# Reading a PDZ domain interface through replacements in an antibody

The target is a PDZ domain-containing protein from Nephilidae, possibly just one domain of it: MSAKCIWVQLNGPPWGFRMKEEIKGDGASLVVSRVNSKGREQGLKEGDRVLSVNGQPTAEMTHADAQRVIRESSSGIELQIERYSI

The starting binder is an antibody Fv with a heavy and a light chain: VH: QVQLVQSGAEVKETGESLNISCKVSGNSSTYYTVSWVRQMPGNGLEWMGRIFVGDSFTNYRPSFQGHVTISADKSTSTAYLQWRSLKASDTAMYYCARPVVVRIPGTGSSHLIFIWGQGTMVTVSS VL: EIVMTQSPLTLPVTPGAPASISCRSSQSLLDYDGYNYLDWYLQKPGQSPQLLIYLVSNRASGVPDRFSGSGSGTDFTLKISRVEAEDVGVYYCMQTLFDYDFGQGTRLEIK

Backbone model:
């Protein structure tokens, strides 16, 4: 099992995904919880851990802050995600 | 601007292998997908699956999993649909299709819509 | 997998008359973002499918305003206010929420 860091470009709202907070050990992470076809076509998958939004690390954000940054974007956003493969 | 050009019609016998192609031109994106859609004679359209050309990751409709192989060569921007052993029931028109972005008028919102190749007719005789 | 059911399957129309095509999905196509992920394609005789309407009601570039779409959730309608000879072909609804599923198609014919 290995993890990959992947850059995903999303081409405007609607963004095609939702996130949820997952608590593991002492920390929380933002995880893609649902992806529709638009999100999937652009390279997102359910279970992806969101590491940054437009270059800003999610470790420096609350879930509400990340949602706000995405919602306030009127054009494309760039996500960095971590994906595990078997 | 983006165009999909498919390989020519094929007439084959049961049990033969086949590889048909879809060349994407005019593409400015480094990341895109190609889907394959089957249309059996006198019937409607069926999405078969897709490939992410940049990394060759594939998704199949479950009914097609294991029956066909979708592949791509990113250096030539060409996607492929391959059968190891054709059946008479594989007789159909096969389209490739590629999502492109369209903007919703008066908004910053976008949607992905298909543009289509011209189709490849595959006829399999028993 | 979403079952898409169109009616009628064959639609003979007198030139100049209105036409209406129904599309019903087995699951709601309304996503949490407020959009209904339903597109309409037209396949003219001998041609590849071409986009007609996206996200229920948005006409694709070059599509005449006699074409309109409506609906929400599981029930969608394509209308042609005045059918012309060039409108002959097979009309497909397509859900785009969970991969892709097409309706069976509605063959529009001039009678």
């Amino acid at each position: 099992m290995s993890a990959k860091c992947i850059w995903v470009q999303l081409n405007g709202p609607p963004w095609g995904f939702r996130m949820k907070e997952e608590i593991k050990g002492d920390g929380a992470s933002l995880v893609v919880s649902r992806v529709n076809s638009k999100g999937r076509e652009q390279g997102l998958k359910e279970g992806d851990r969101v590491l940054s939004v437009n270059g800003q690390p999610t470790a420096e954000m609350t879930h509400a802050d990340a949602q706000r940054v995405i919602r306030e974007s009127s054009s494309g956003i760039e996500l960095q995600i971590e994906r595990y493969s078997i | 601007q983006v165009q999909l050009v498919q390989s020519g019609a094929e007439v084959k016998e049961t049990g033969e292998s086949l590889n048909i192609s879809c060349k994407v031109s005019g593409n400015s994106s480094t990341y895109y997908t190609v889907s394959w859609v089957r249309q059996m004679p006198g019937n409607g359209l069926e999405w078969m699956g897709r490939i992410f050309v940049g990394d060759s990751f594939t998704n199949y409709r479950p009914s097609f999993q294991g029956h066909v192989t979708i592949s791509a060569d990113k250096s030539t921007s060409t996607a492929y649909l391959q059968w190891r052993s054709l059946k008479a029931s594989d007789t159909a028109m096969y389209y490739c299709a590629r999502p492109v972005v369209v903007r919703i008028p008066g908004t910053g919102s976008s949607h992905l819509i298909f543009i289509w190749g011209q189709g490849t007719m595959v006829t399999v005789s028993s | 997998e979403i079952v898409m059911t169109q009616s009628p399957l064959t639609l003979p129309v007198t030139p100049g008359a209105p036409a209406s095509i129904s599309c019903r999905s087995s699951q709601s196509l309304l996503d949490y973002d407020g959009y209904n992920y339903l597109d309409w394609y037209l396949q003219k005789p001998g041609q590849s499918p071409q986009l007609l309407i996206y996200l229920v009601s948005n006409r694709a570039s070059g599509v005449p305003d006699r074409f309109s779409g409506s609906g929400s959730g599981t029930d969608f309608t394509l209308k042609i206010s005045r059918v012309e000879a060039e409108d002959v072909g097979v009309y497909y609804c397509m859900q785009t929420l969970f991969d892709y599923d097409f309706g069976q198609g509605t063959r529009l014919e001039i009678k």

Numbering runs sequentially along each chain and follows no antibody scheme. Binder residues are marked heavy or light, and all others belong to the target. The structures and binding effects here come from computation, and none is a laboratory measurement.

The site centers on the target's helical residues S37, K38, R40, E41 and Q42, with N36 and K45 in flanking loops. The heavy chain's third binding loop, CDR-H3, reaches a target loop carrying N11, P13 and P14, while the light chain's CDR-L1 faces R18 and R34 on the strands. Each mutant is built on the current lead and compared with it, beginning with the starting design.

## Mutant 1: heavy F57T, heavy L112F, light Y37R

Heavy F57 rests against K45, heavy L112 lies across K38, E41 and Q42, and light Y37 hydrogen-bonds to N36. With all three replaced, the antibody is predicted to bind much worse, and the lead stays.

No reliable bound structure emerges. A bulky ring at heavy 112 may crowd the helix, or the arginine may suit this basic surface poorly, but the effects cannot be separated.

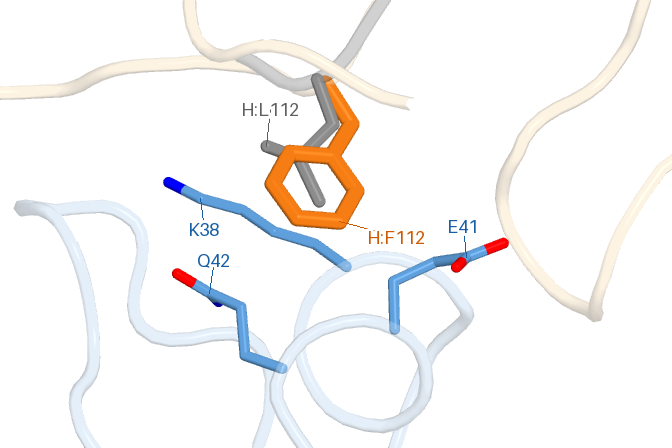
Heavy L112F overlaid on the earlier pose near K38, E41 and Q42, with the old side chain gray, the new one orange and target residues blue. Dashes in these pictures mark polar contacts in a single prediction; the discussion ignores those that don't recur across predictions.

## Mutant 2: heavy S110D, light D33K

Heavy S110 hydrogen-bonds to K38 and to the backbone of N11 and P13, while light D33 touches P14. This pair of replacements is predicted to bind far worse and is dropped.

The mutant's position on the target is uncertain. Serine can donate a hydrogen bond to a backbone carbonyl and aspartate normally cannot, which could matter here. The added lysine may also contribute.

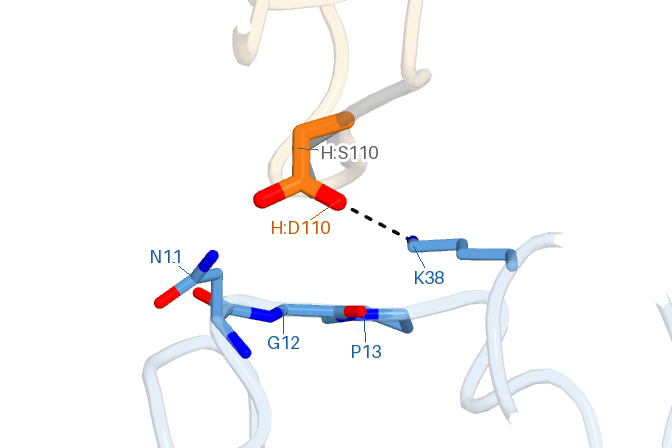
Heavy S110D beside target N11, G12, P13 and K38.

## Mutant 3: light D99F

Light D99, in CDR-L3, forms a salt bridge with R40 and hydrogen-bonds to S37 through its backbone. Phenylalanine here is predicted to bind much worse, so the aspartate stays.

No trustworthy pose is found. The salt bridge is necessarily gone, but the larger problem may be fitting a rigid, hydrophobic ring into a polar spot.

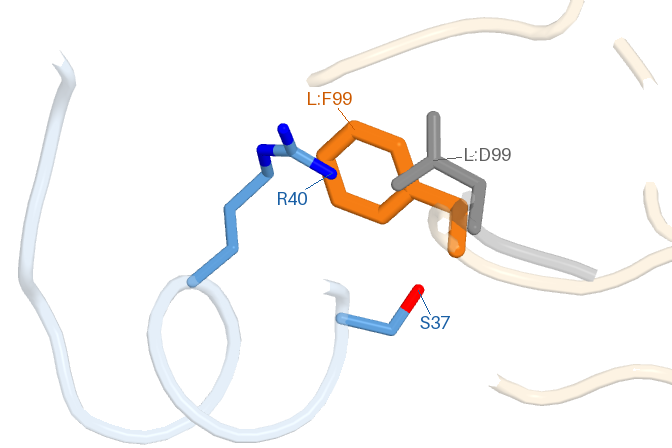
Light D99F overlaid on the earlier pose, with target S37 and R40.

## Mutant 4: heavy G108F, light F98T, light Y100R

Heavy G108 only grazes G12, P13 and S74, and light F98 brushes S37. Light Y100 both lies against E41 and hydrogen-bonds to it. The combination is predicted to bind far worse, leaving the lead unchanged.

Again there is no dependable structure. Arginine might seem a natural partner for E41, but it also brings positive charge near K38 and R40. Removing two aromatic rings could unsettle CDR-L3 as well, and the heavy replacement cannot be ruled out.

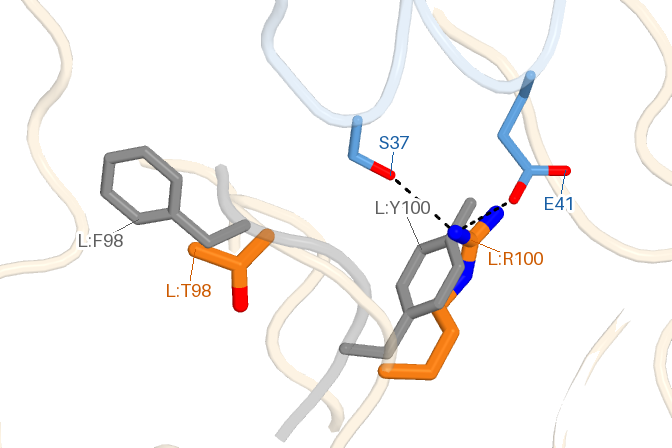
Light Y100R and light F98T with target S37 and E41.

## Mutant 5: light T96S

Light T96 uses its backbone to hydrogen-bond to S37, and serine removes just a methyl group. The mutant is predicted to bind better and becomes the current lead.

The backbone bond remains, while heavy L112 loses touch with Q42. These contacts do not explain the gain, though a smaller side chain may let the loop settle more easily.

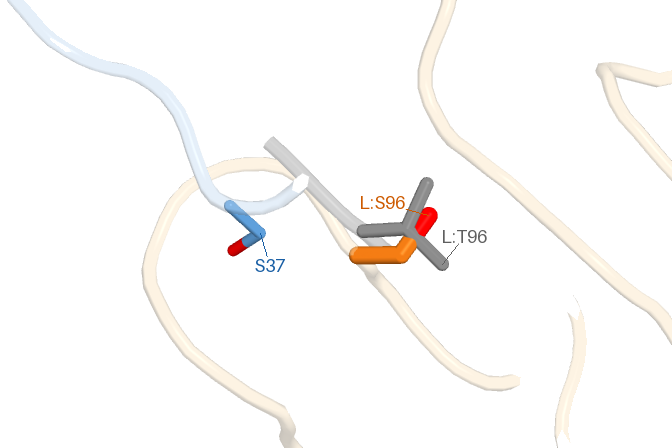
Light T96S next to target S37.

## Mutant 6: heavy H111D

Heavy H111 makes only glancing contact with K38. Aspartate in its place is predicted to bind much worse and is not kept.

The antibody shifts on the target, leaving the aspartate brushing P14 instead of pairing with K38. Heavy R50 loses its salt bridge to E41, and new contacts, including one between heavy D55 and R40, apparently fail to compensate. A nearby lysine does not guarantee that an acid will fit.

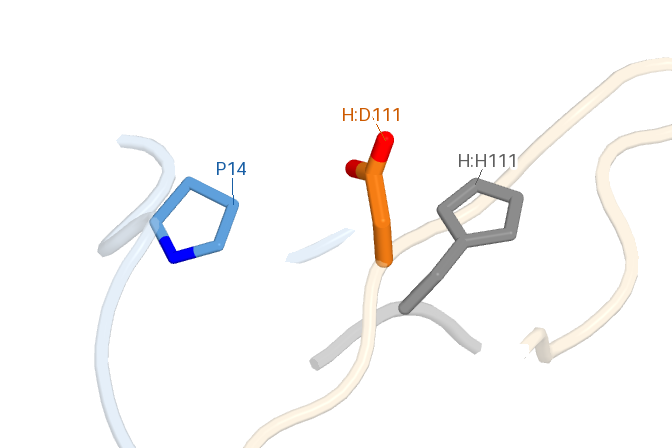
Heavy H111D with target P14.

## Mutant 7: light Y32D, light Y37E

Light Y32 lies against R18 and R34, and light Y37 hydrogen-bonds to N36. Turning both into acids gives a mutant predicted to bind far worse, and the lead holds.

Its bound arrangement is unreliable. CDR-L1 already carries light D31 and light D33, so further acids may repel their neighbors, or one of the rings may be needed as support.

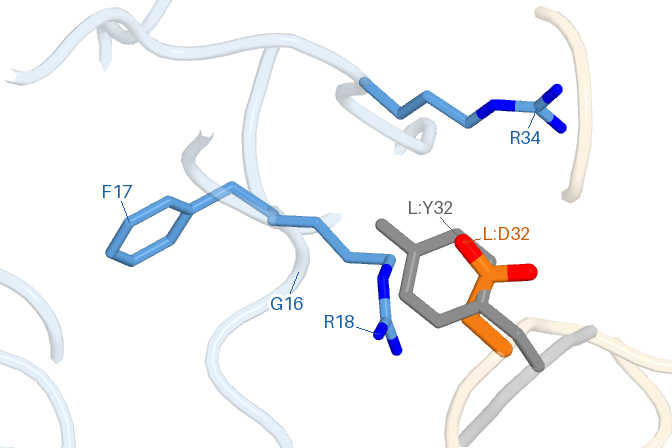
Light Y32D overlaid on the earlier pose, with target G16, F17, R18 and R34.

## Mutant 8: heavy T33S, light Y32D

Heavy T33 hydrogen-bonds to E41, and light Y32 again starts against R18 and R34. This time the prediction is for better binding, and both replacements enter the lead.

Heavy S33 keeps the bond to E41, although heavy R50 and light Y100 pack less closely there. Light D32 gains a salt bridge and a backbone hydrogen bond with R18. That charge pairing is a plausible source of the gain, but neither replacement is tested alone. The result also makes light Y37E the likelier problem in mutant 7.

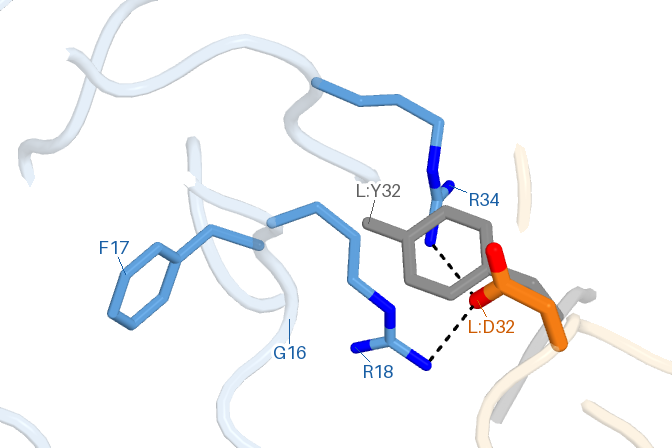
Light Y32D facing target G16, F17, R18 and R34.

## Mutant 9: heavy F57D, heavy H111W, heavy I113P

In the current lead, heavy F57 just reaches K45, heavy H111 grazes K38, and heavy I113 has no lasting target contact. Together the replacements are predicted to bind better, and all three are carried forward.

Heavy D57 forms salt bridges with R40 and K45, while heavy W111 packs against P14 and K38. Both make chemical sense, since an acid complements the basic pair and a broad ring can cover proline and the hydrocarbon stem of lysine. Heavy P113 stays off the target but might stiffen the loop. Elsewhere, heavy Y31 gains a hydrogen bond to R40, and heavy R50 no longer sits close to that like charge. The credit belongs to the group.

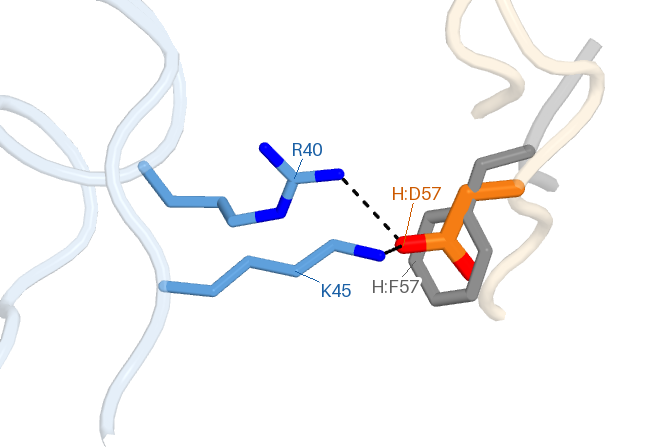
Heavy F57D with target R40 and K45.

## Mutant 10: heavy P99R, heavy W111Q

Heavy P99 sits against E41, and heavy W111 covers P14 and K38. Predicted binding is about the same after both replacements, so the lead is retained.

Heavy R99 touches E41 and hydrogen-bonds to the S37 backbone, while heavy Q111 hardly reaches K38. E41 loses its salt bridge with heavy R50 and its hydrogen bond with light Y100. Gains and losses may cancel, and tryptophan is not essential in this combination.

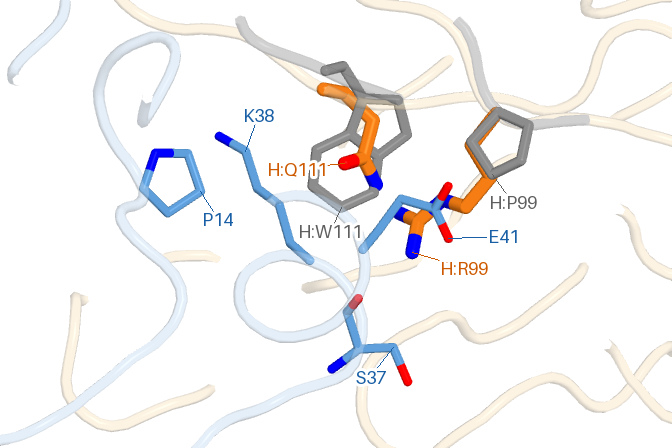
Heavy P99R and heavy W111Q with target P14, S37, K38 and E41.

## Mutant 11: heavy R103K, heavy G108K

Heavy R103 now lies against N11 and hydrogen-bonds to its side chain and backbone. Heavy G108 skims N11 through P13, plus S74 and S75. The double lysine mutant is predicted to bind about as well as the lead and is set aside.

Heavy K103 keeps only the bond to the N11 backbone, and heavy K108 rests on P13 and S74. This edge of the site seems to have room for a long, flexible side chain.

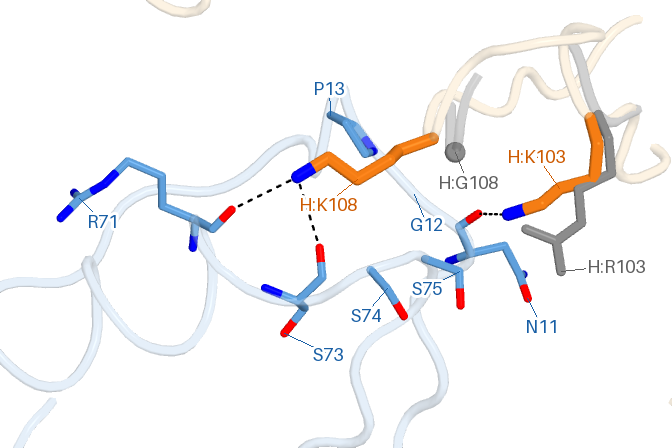
Heavy G108K and heavy R103K near target N11, P13, S74 and S75.

## Mutant 12: light D33V

Light D33 has only faint contact with P14, G16 and N36. Valine leaves predicted binding essentially unchanged and is not adopted.

It makes no steady target contact, and light D31 loses its bonds to R34 and N36. Those interactions may contribute less than their appearance suggests.

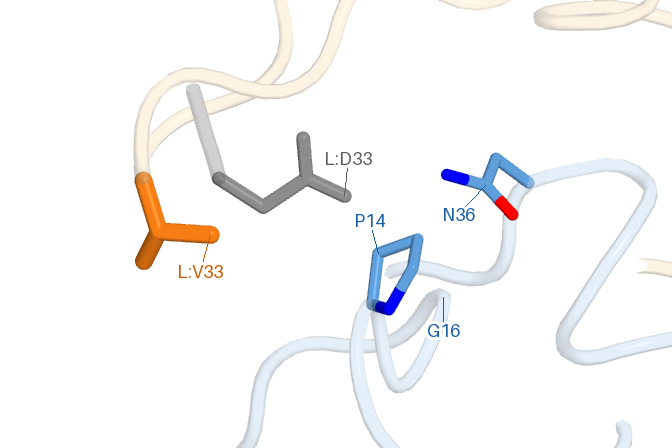
Light D33V near target P14, G16 and N36.

## Mutant 13: heavy L112I

Heavy L112 packs against K38 and Q42. Its isomer isoleucine is predicted to bind similarly, so leucine remains.

Heavy I112 keeps K38 and trades Q42 for E41. Either aliphatic shape appears able to cover this part of the helix.

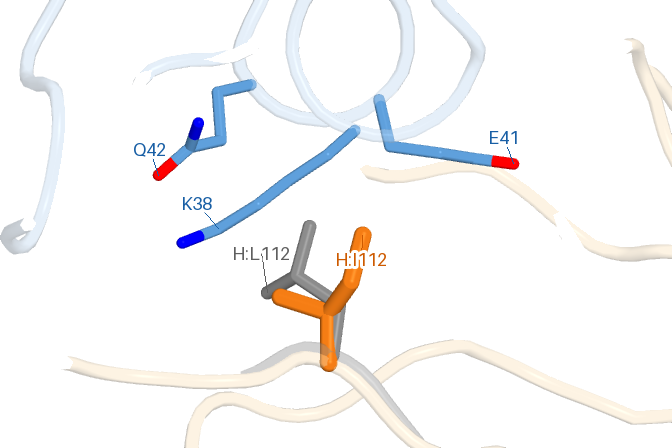
Heavy L112I against target K38, E41 and Q42.

## Mutant 14: heavy G108N

Heavy G108 lightly touches the loops bearing P13 and S74. With asparagine, predicted binding hardly moves, and the lead stays.

The new side chain contacts S74 and hydrogen-bonds to its backbone. At the rim of an interface, such a bond may do little more than replace one to water.

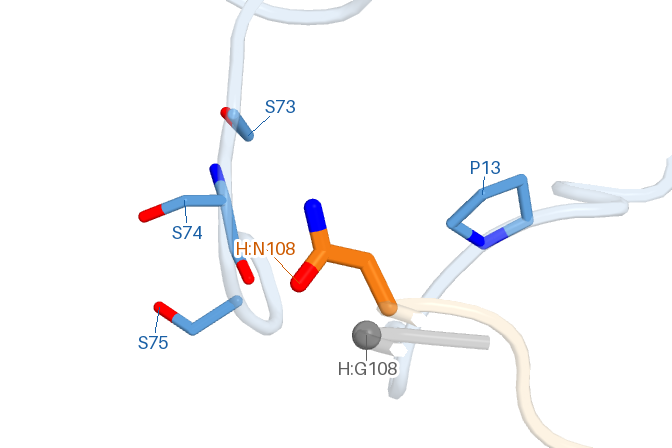
Heavy G108N beside target P13, S73, S74 and S75.

## Mutant 15: heavy G108S, light D99K

Heavy G108 skims the same loops. Light D99 still bonds to S37 through its backbone, but no longer pairs with R40 in this lead. The mutant is predicted to bind about equally well, and neither replacement is kept.

Heavy S108 reaches the S74 backbone much as asparagine did, and light K99 preserves the S37 bond. Tolerance of this charge reversal suggests that bulk or hydrophobicity hurt light D99F, although that mutant was made on an earlier lead.

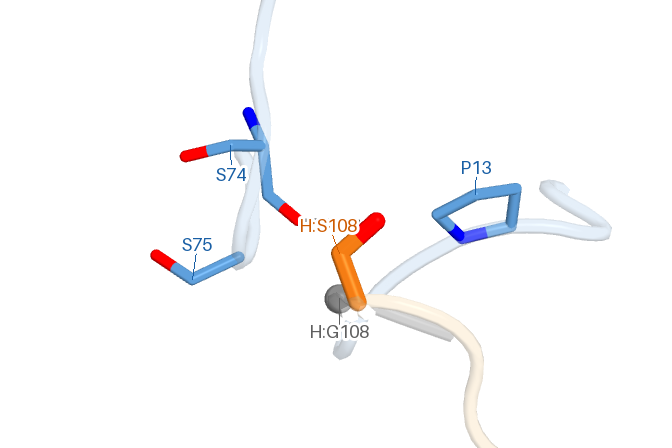
Heavy G108S beside target P13, S74 and S75.

## Mutant 16: heavy V101H, heavy R103S

Heavy V101 and heavy R103 both lie against N11, with the arginine adding hydrogen bonds. Replacing them makes no clear difference to predicted binding, and the lead is unchanged.

Heavy H101 still contacts N11, whereas heavy S103 loses steady contact with the target. Heavy S110 moves a hydrogen bond from the backbone of N11 to that of G12, suggesting some give in this region.

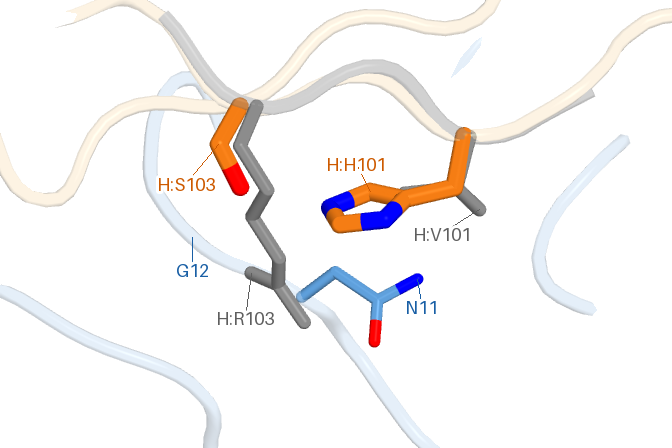
Heavy V101H and heavy R103S near target N11 and G12.

## Mutant 17: heavy R103S

Here heavy R103, with its packing and hydrogen bonds at N11, is replaced alone. Once more the mutant is predicted to bind about the same, and the lead stands.

Serine makes no lasting target contact. The arginine's bonds therefore seem to add little, perhaps because holding a flexible side chain still costs about as much as they return.

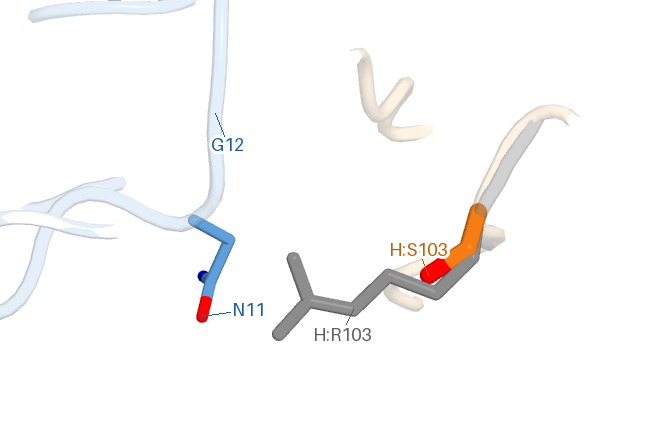
Heavy R103S near target N11 and G12.

## What this target wants from a binder

The best design overall is mutant 9, which combines heavy T33S, F57D, H111W and I113P with light Y32D and T96S. It has a confidently modelled interface and is predicted to bind much better than the start.

Its sequence is: VH: QVQLVQSGAEVKETGESLNISCKVSGNSSTYYSVSWVRQMPGNGLEWMGRIFVGDSDTNYRPSFQGHVTISADKSTSTAYLQWRSLKASDTAMYYCARPVVVRIPGTGSSWLPFIWGQGTMVTVSS VL: EIVMTQSPLTLPVTPGAPASISCRSSQSLLDDDGYNYLDWYLQKPGQSPQLLIYLVSNRASGVPDRFSGSGSGTDFTLKISRVEAEDVGVYYCMQSLFDYDFGQGTRLEIK

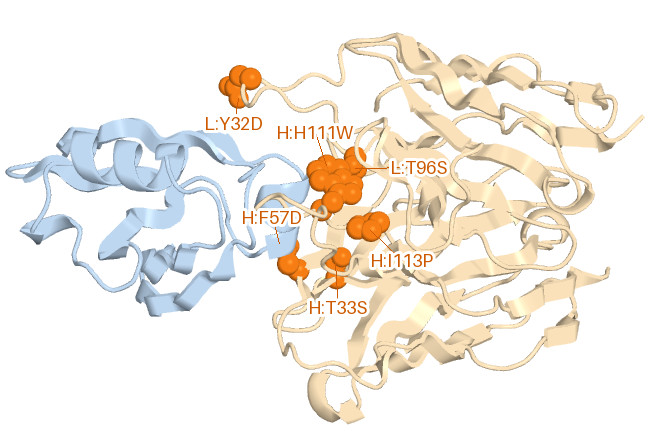
The final complex, with the target pale blue, the binder pale orange and side chains that differ from the start as orange spheres.

The predictions favor acids placed at the basic flanks of the site, with light D32 facing R18 and R34 and heavy D57 facing R40 and K45. Each arrives alongside other replacements, so its own share is uncertain. In the center, E41 is met by a small hydroxyl at heavy 33, a positive charge at heavy 50 and the tyrosine at light 100.

Around K38, the favored design has a serine at heavy 110 that also bonds to the N11 and P13 backbone, a broad ring at heavy 111 and leucine at heavy 112, where isoleucine serves too. Light Y37 meets N36, the backbone of light L97 and light D99 holds S37, and serine is preferred to threonine at light 96. Heavy 103 and 108 accept several polar side chains with little predicted effect.

The clearest things to avoid are aspartate at heavy 111 and phenylalanine at light 99. Charged residues at light 37, aspartate at heavy 110 and arginine at light 100 are also suspect, though they appear only in combinations. The predictions favor charge where it can reach a partner without disturbing the contacts along the central helix.